# Mutating a minibinder against a SPOR domain-containing protein

The target was a SPOR domain-containing protein from *Calditerricola satsumensis*.

Target sequence: MFQTREAAERMRQTLAARGVPAVLVEGTPLRLLVGVAPDRDSARNLATALRAQNVETYVPRDGLVWPGVKAEGDAGWTRFLETGDRLFDRLARVPPSALEGGQDVLPPKQEIEALHRSLLEAGQPLAVGDGPREKRARAMMNALTQAVTAVRQYAANPHPGYVWVAEQGLLQYAVLRAASSP

Starting binder sequence: SEKHFRDFKKFVLKQIETYLEQVELMEEKGEGDPEYVDYLKYYAKEFIEAAENAKSESDLYKVMYAFNQFLATN

Every structure and binding effect described here was predicted by computation, not measured.

## p.Gln15Phe

The mutation p.Gln15Phe, in the binder's first helix, was expected to leave affinity about the same. Glutamine had hydrogen-bonded to target Thr149, whereas phenylalanine lay against target Thr145 and Gln146. The new packing may have merely offset the lost bond, and the starting design remained the baseline.

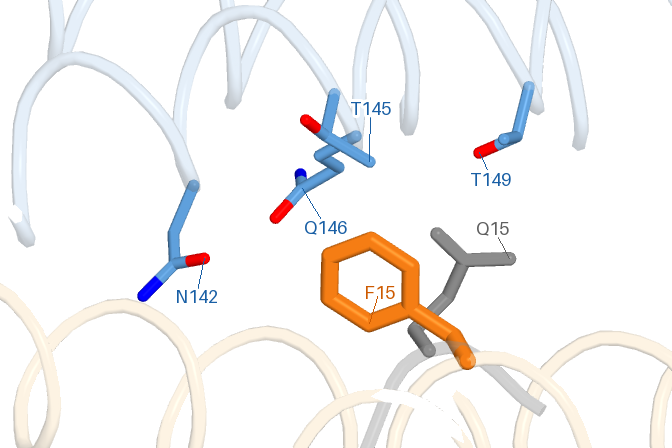
Binder mutation p.Gln15Phe, with the old side chain in gray, the new one in orange and target Asn142, Thr145, Gln146 and Thr149 in blue. Dashes in these pictures mark polar contacts in a single prediction; a bond that most other predictions lack is treated as absent in the text.

## p.Ser58Ala

In the third helix, p.Ser58Ala was predicted neither to help nor to hurt. Alanine still touched target Ala17 but lacked serine's hydrogen bond to that residue's backbone, suggesting that the bond contributed little. Serine was retained.

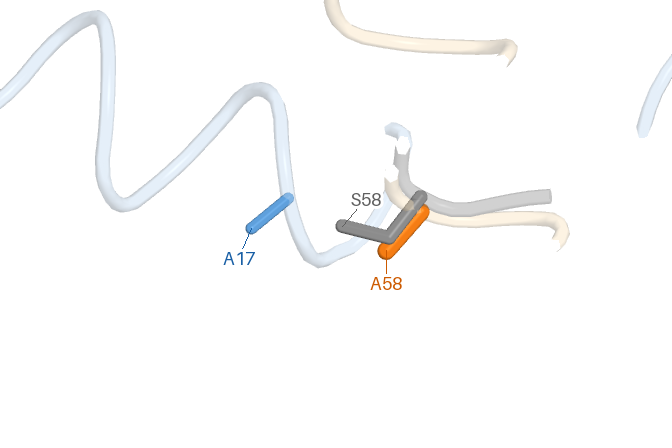
Mutation p.Ser58Ala beside target Ala17.

## p.Gln15Arg + p.Glu31Gln

Together, p.Gln15Arg + p.Glu31Gln were expected to enhance affinity. Binder Arg15 gave up the bond to target Thr149, reached the backbone of Asn142 with a new one, and rested against Thr145 and Gln146. In the binder loop, Gln31 settled against target Val128, which glutamate had only grazed.

Arginine's reach and the loss of a negative charge near target Asp130 were both plausible causes, but neither mutation was tested alone. Both entered the baseline.

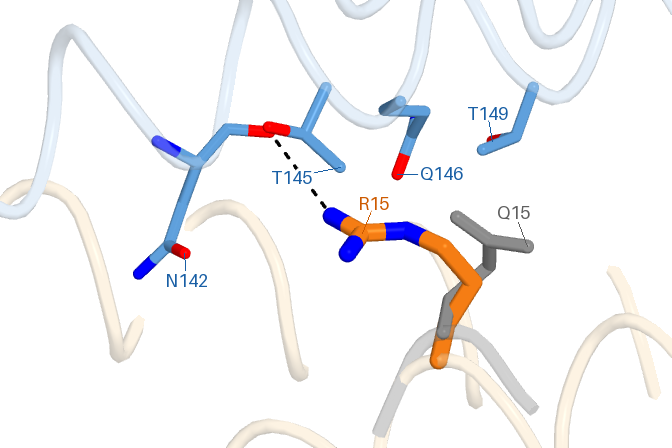
Mutation p.Gln15Arg with target Asn142, Thr145, Gln146 and Thr149.

## p.Gly32Leu

The loop mutation p.Gly32Leu was predicted to stabilize the complex. Glycine had made no lasting contact, but leucine lay against target Gly129, and binder Gln31 formed a backbone-to-backbone hydrogen bond with that same residue. Replacing a flexible glycine may have steadied the loop against the target. Although binder Tyr36 lost its bond to target Arg138, this variant became the baseline.

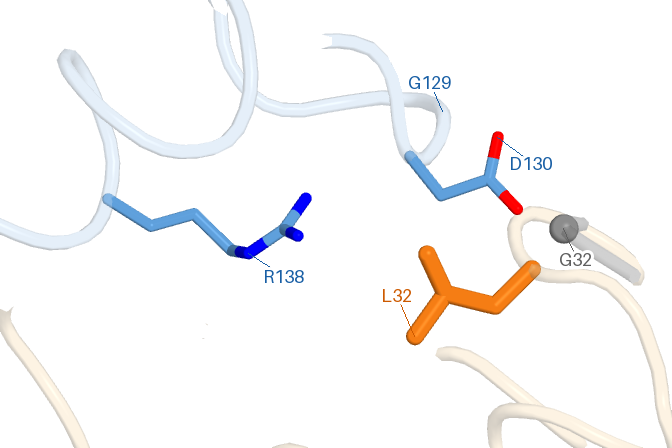
Mutation p.Gly32Leu with target Gly129, Asp130 and Arg138.

## p.Tyr65Phe

The p.Tyr65Phe variant was expected to be a weaker binder. In the third helix, phenylalanine stayed against target Ala16, Gly19 and Gln168 and traded Val165 for Val20. Without a hydroxyl, however, it could not hydrogen-bond to the Gly19 backbone, which probably explained the decline. Tyrosine stayed.

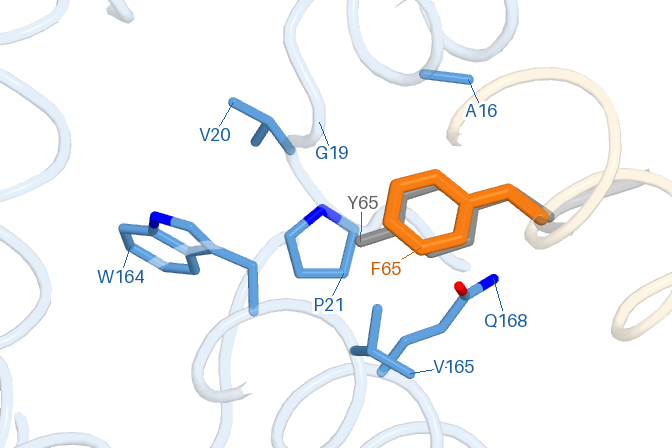
Mutation p.Tyr65Phe among target Ala16, Gly19, Val20, Pro21, Trp164, Val165 and Gln168.

## p.Ser58Ala on the updated baseline

Tried again, p.Ser58Ala made no appreciable difference to predicted affinity. Simple contact with target Ala17 replaced the hydrogen bond to its backbone, again suggesting that the bond was dispensable. The baseline was unchanged.

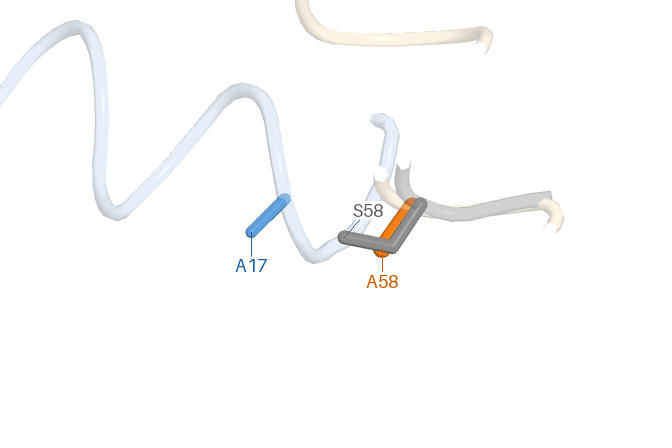
Mutation p.Ser58Ala next to target Ala17.

## p.Met64Ile

In the third helix, p.Met64Ile was expected to help. Methionine had only brushed target Gln146 and Val165, whereas isoleucine fitted against both, and neighboring binder Tyr65 gained contact with target Pro21. The stiffer, branched hydrophobic side chain probably filled this space better. It was carried forward.

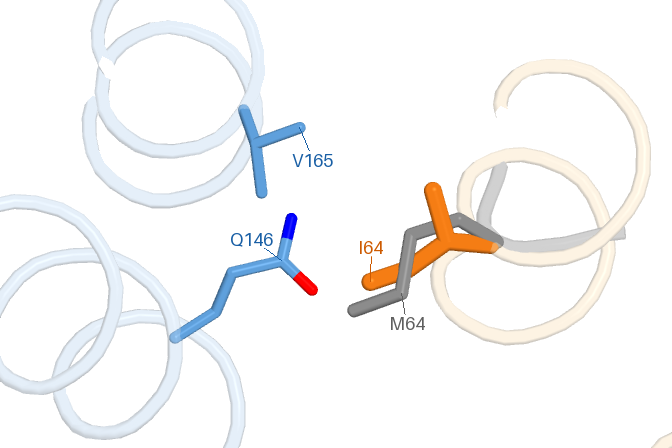
Mutation p.Met64Ile with target Gln146 and Val165.

## p.Phe11Tyr + p.Asp33Tyr

The pair p.Phe11Tyr + p.Asp33Tyr was predicted to destabilize the complex. In the first helix, Tyr11 kept phenylalanine's contacts with target Thr149, Ala150, Gln153, Tyr162 and Val165, adding hydrogen bonds to Thr149 and the backbones of Gln146 and Ala150. In the loop, Tyr33 lay against target Asp130, removing a pairing of like charges.

Despite these apparent gains, binder Phe8, Asn68 and Asn74 lost contacts with target Tyr162, Gln168 and Arg138, respectively. The interface may have shifted unfavorably, but neither mutation could be singled out, and both were dropped.

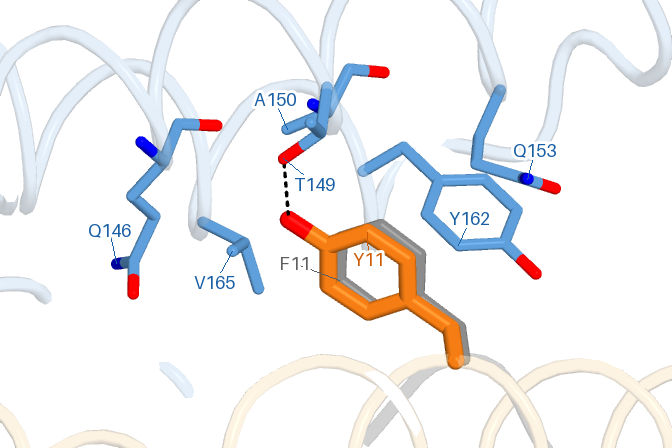
Mutation p.Phe11Tyr among target Gln146, Thr149, Ala150, Gln153, Tyr162 and Val165.

## p.Ile64Ser

With p.Ile64Ser, affinity was expected to fall. Small, polar serine scarcely reached target Gln146 and Val165, and binder Asn68 lost its packing against target Gln168. New contacts from binder Arg15 apparently could not make up for the underfilled space, so isoleucine remained.

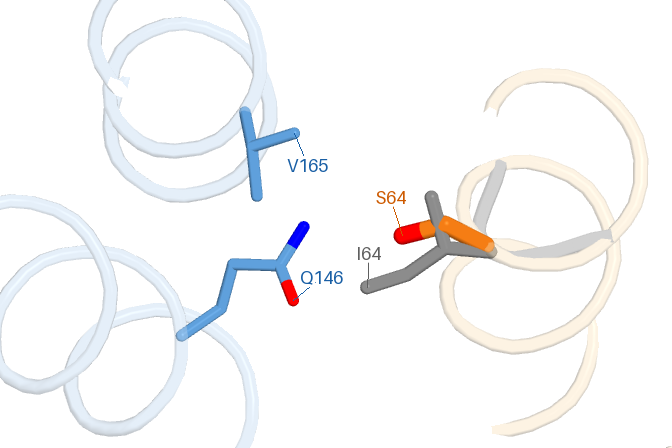
Mutation p.Ile64Ser with target Gln146 and Val165.

## p.Asp33His

No real change in affinity was predicted for p.Asp33His. Histidine removed the negative charge beside target Asp130 but hardly touched that residue. Binder Tyr36 regained its bond to target Arg138, while binder His4 and Gln69 lost contact with target Tyr162 and Arg12, respectively. Either the repulsion was mild or these changes canceled out, and aspartate was kept.

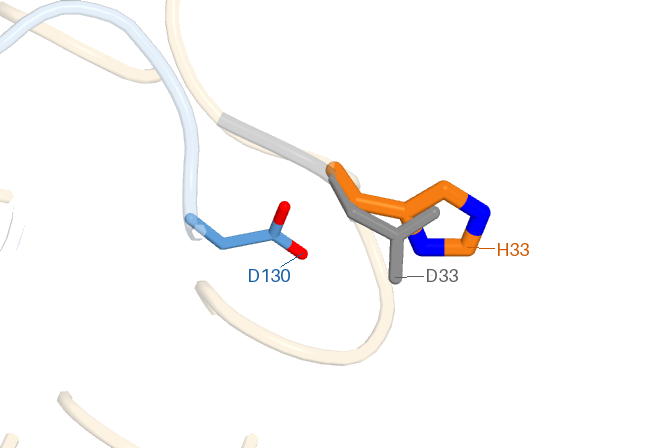
Mutation p.Asp33His beside target Asp130.

## p.Lys62Val

The third-helix mutation p.Lys62Val was expected to be neutral. Valine covered target Ala16 and Ala17 as lysine had, so nonpolar contact seemed sufficient here, without the charge. It was not adopted.

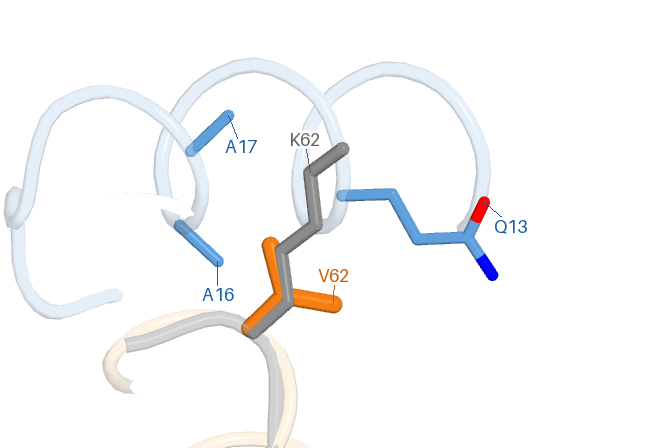
Mutation p.Lys62Val near target Gln13, Ala16 and Ala17.

## p.Ile64Thr

Introducing p.Ile64Thr was expected to hurt. Threonine branches like isoleucine but is smaller and polar, and it made only marginal contact with target Gln146 and Val165. As with serine, binder Asn68 no longer packed against target Gln168. Branching evidently needed hydrophobic bulk as well, and the baseline kept isoleucine.

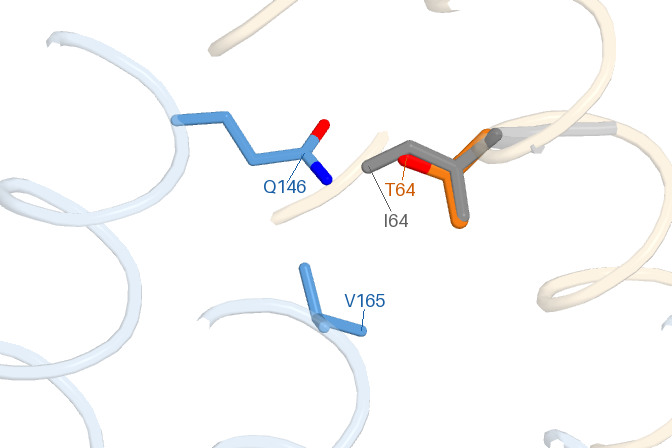
Mutation p.Ile64Thr with target Gln146 and Val165.

## p.Tyr65Phe on the updated baseline

Repeated alongside binder Ile64, p.Tyr65Phe was expected to reduce affinity. The ring stayed well surrounded, but the hydrogen bonds to the backbones of target Gly19 and Trp164 disappeared, and binder Tyr61, Ile64 and Asn74 also lost contacts. New bonds to target Gln146 and Gln168 apparently did not compensate. The comparison again pointed to the hydroxyl, and tyrosine was retained.

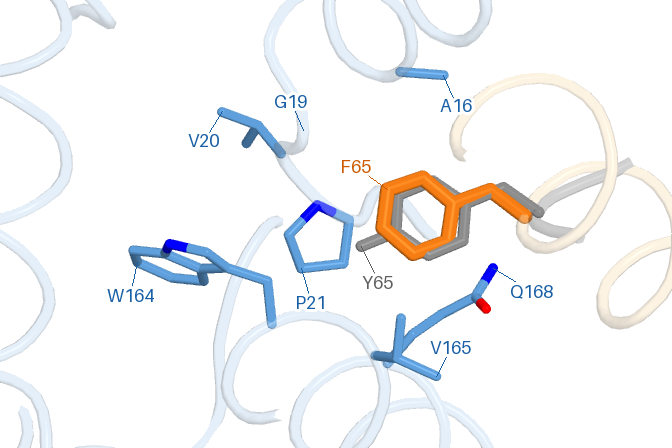
Mutation p.Tyr65Phe surrounded by target Ala16, Gly19, Val20, Pro21, Trp164, Val165 and Gln168.

## p.Leu32Ala + p.Leu71Glu

The p.Leu32Ala + p.Leu71Glu variant was expected to bind about as well as the baseline. Binder Ala32 touched target Asp130 instead of Gly129. In the third helix, Glu71 kept leucine's contact with target Asn142, hydrogen-bonded to it and reached Ala139. Meanwhile, binder Gln31 lost its bond to target Gly129, and binder Arg15 switched its bond from target Asn142 to Gln146. Gains and losses may have balanced, and neither mutation was kept.

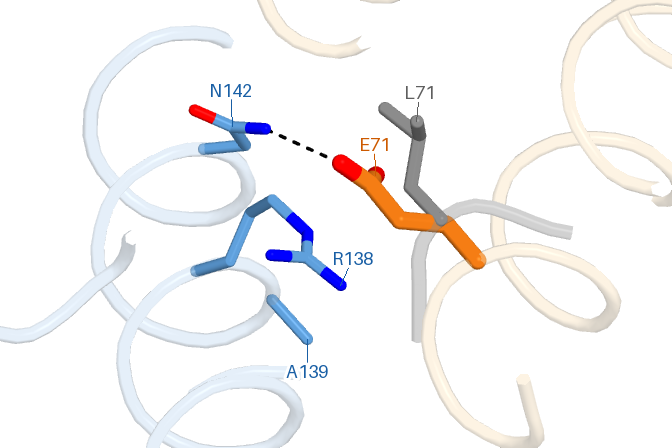
Mutation p.Leu71Glu with target Arg138, Ala139 and Asn142.

## p.Gln69Arg

Predicted stability was essentially unchanged by p.Gln69Arg, in the third helix. Arginine leaned on target Arg12 as glutamine had, but brought positive charges together, and binder Ile64 lost contact with target Gln146. The contacts did not explain why this cost so little. Glutamine stayed.

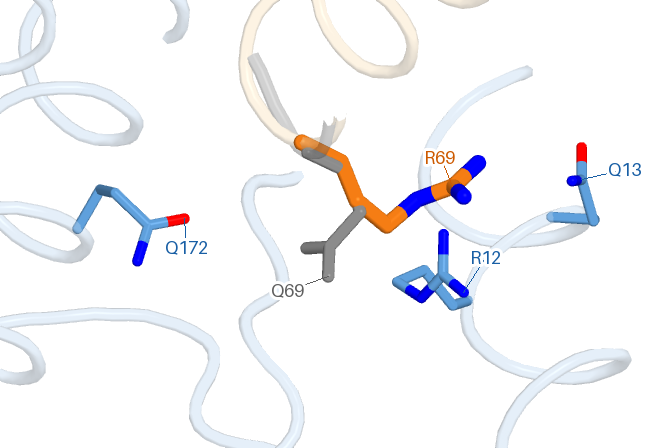
Mutation p.Gln69Arg near target Arg12, Gln13 and Gln172.

## p.Asn53Glu

In the second helix, p.Asn53Glu was expected to have little effect. Neither side chain made persistent contact with the target, so the added charge presumably had no partner there. The baseline stood.

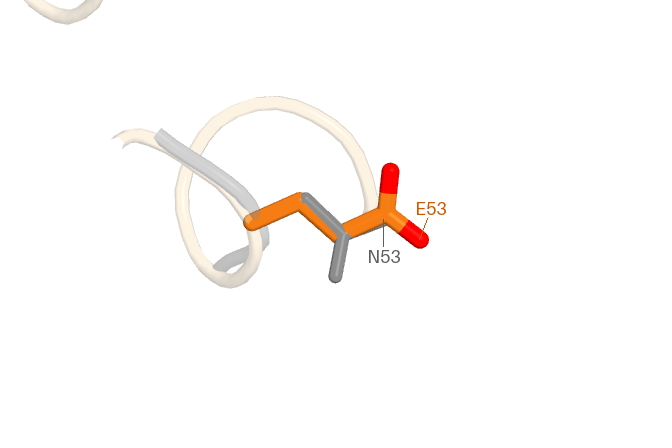
Mutation p.Asn53Glu, with no target residue close enough to be drawn.

## p.Phe11Trp

The p.Phe11Trp variant was predicted to be neither a stronger nor a weaker binder. Tryptophan preserved phenylalanine's contacts and extended to target Gln146, which gained a hydrogen bond from binder Arg15 but lost contact with binder Ile64. The site seemed to accept a larger ring without rewarding it, and phenylalanine remained.

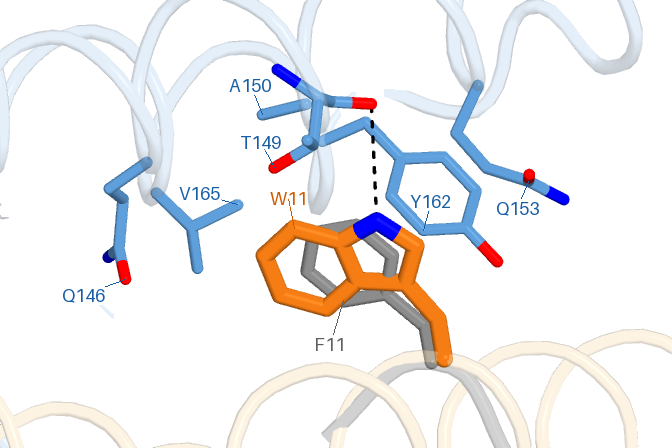
Mutation p.Phe11Trp among target Gln146, Thr149, Ala150, Gln153, Tyr162 and Val165.

## The final design

The best design carried p.Gln15Arg + p.Glu31Gln + p.Gly32Leu + p.Met64Ile. It was expected to be a far stronger binder than the starting design, and its interface was predicted with confidence.

Final binder sequence: SEKHFRDFKKFVLKRIETYLEQVELMEEKGQLDPEYVDYLKYYAKEFIEAAENAKSESDLYKVIYAFNQFLATN

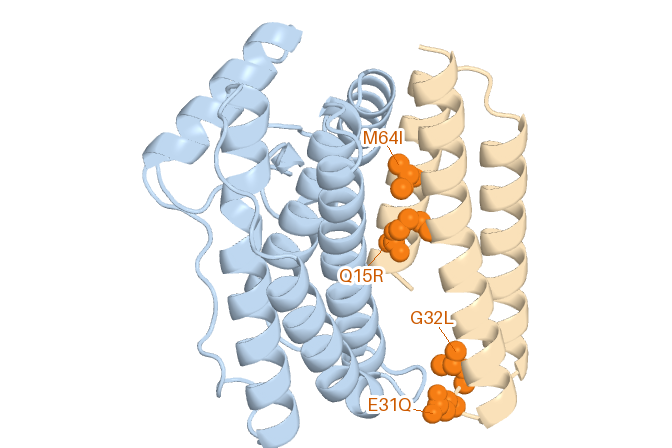
The final complex, with the target in pale blue, the binder in pale orange and the side chains that differed from the start as orange spheres.

## What the predictions favored for this target

The predictions favored a hydrophobic center around target Val165, contacted by binder Phe8, Phe11, Tyr61, Ile64 and Tyr65. Position 64 did best with branched, nonpolar isoleucine. Position 65 preferred tyrosine, probably because its hydroxyl could bond to the backbones of target Gly19 and Trp164. Position 11 accommodated phenylalanine or tryptophan.

Beside that center, the predictions favored long, hydrogen-bonding Arg15 together with neutral Gln31 on the binder, and leucine over glycine at position 32, against target Gly129. Binder positions 33, 53, 58, 62 and 69 tolerated the single substitutions tried.

The choices to avoid were small polar residues at 64, phenylalanine at 65, and tyrosines at 11 and 33 in combination. Extra hydrogen bonds did not reliably improve predicted affinity when packing was lost elsewhere.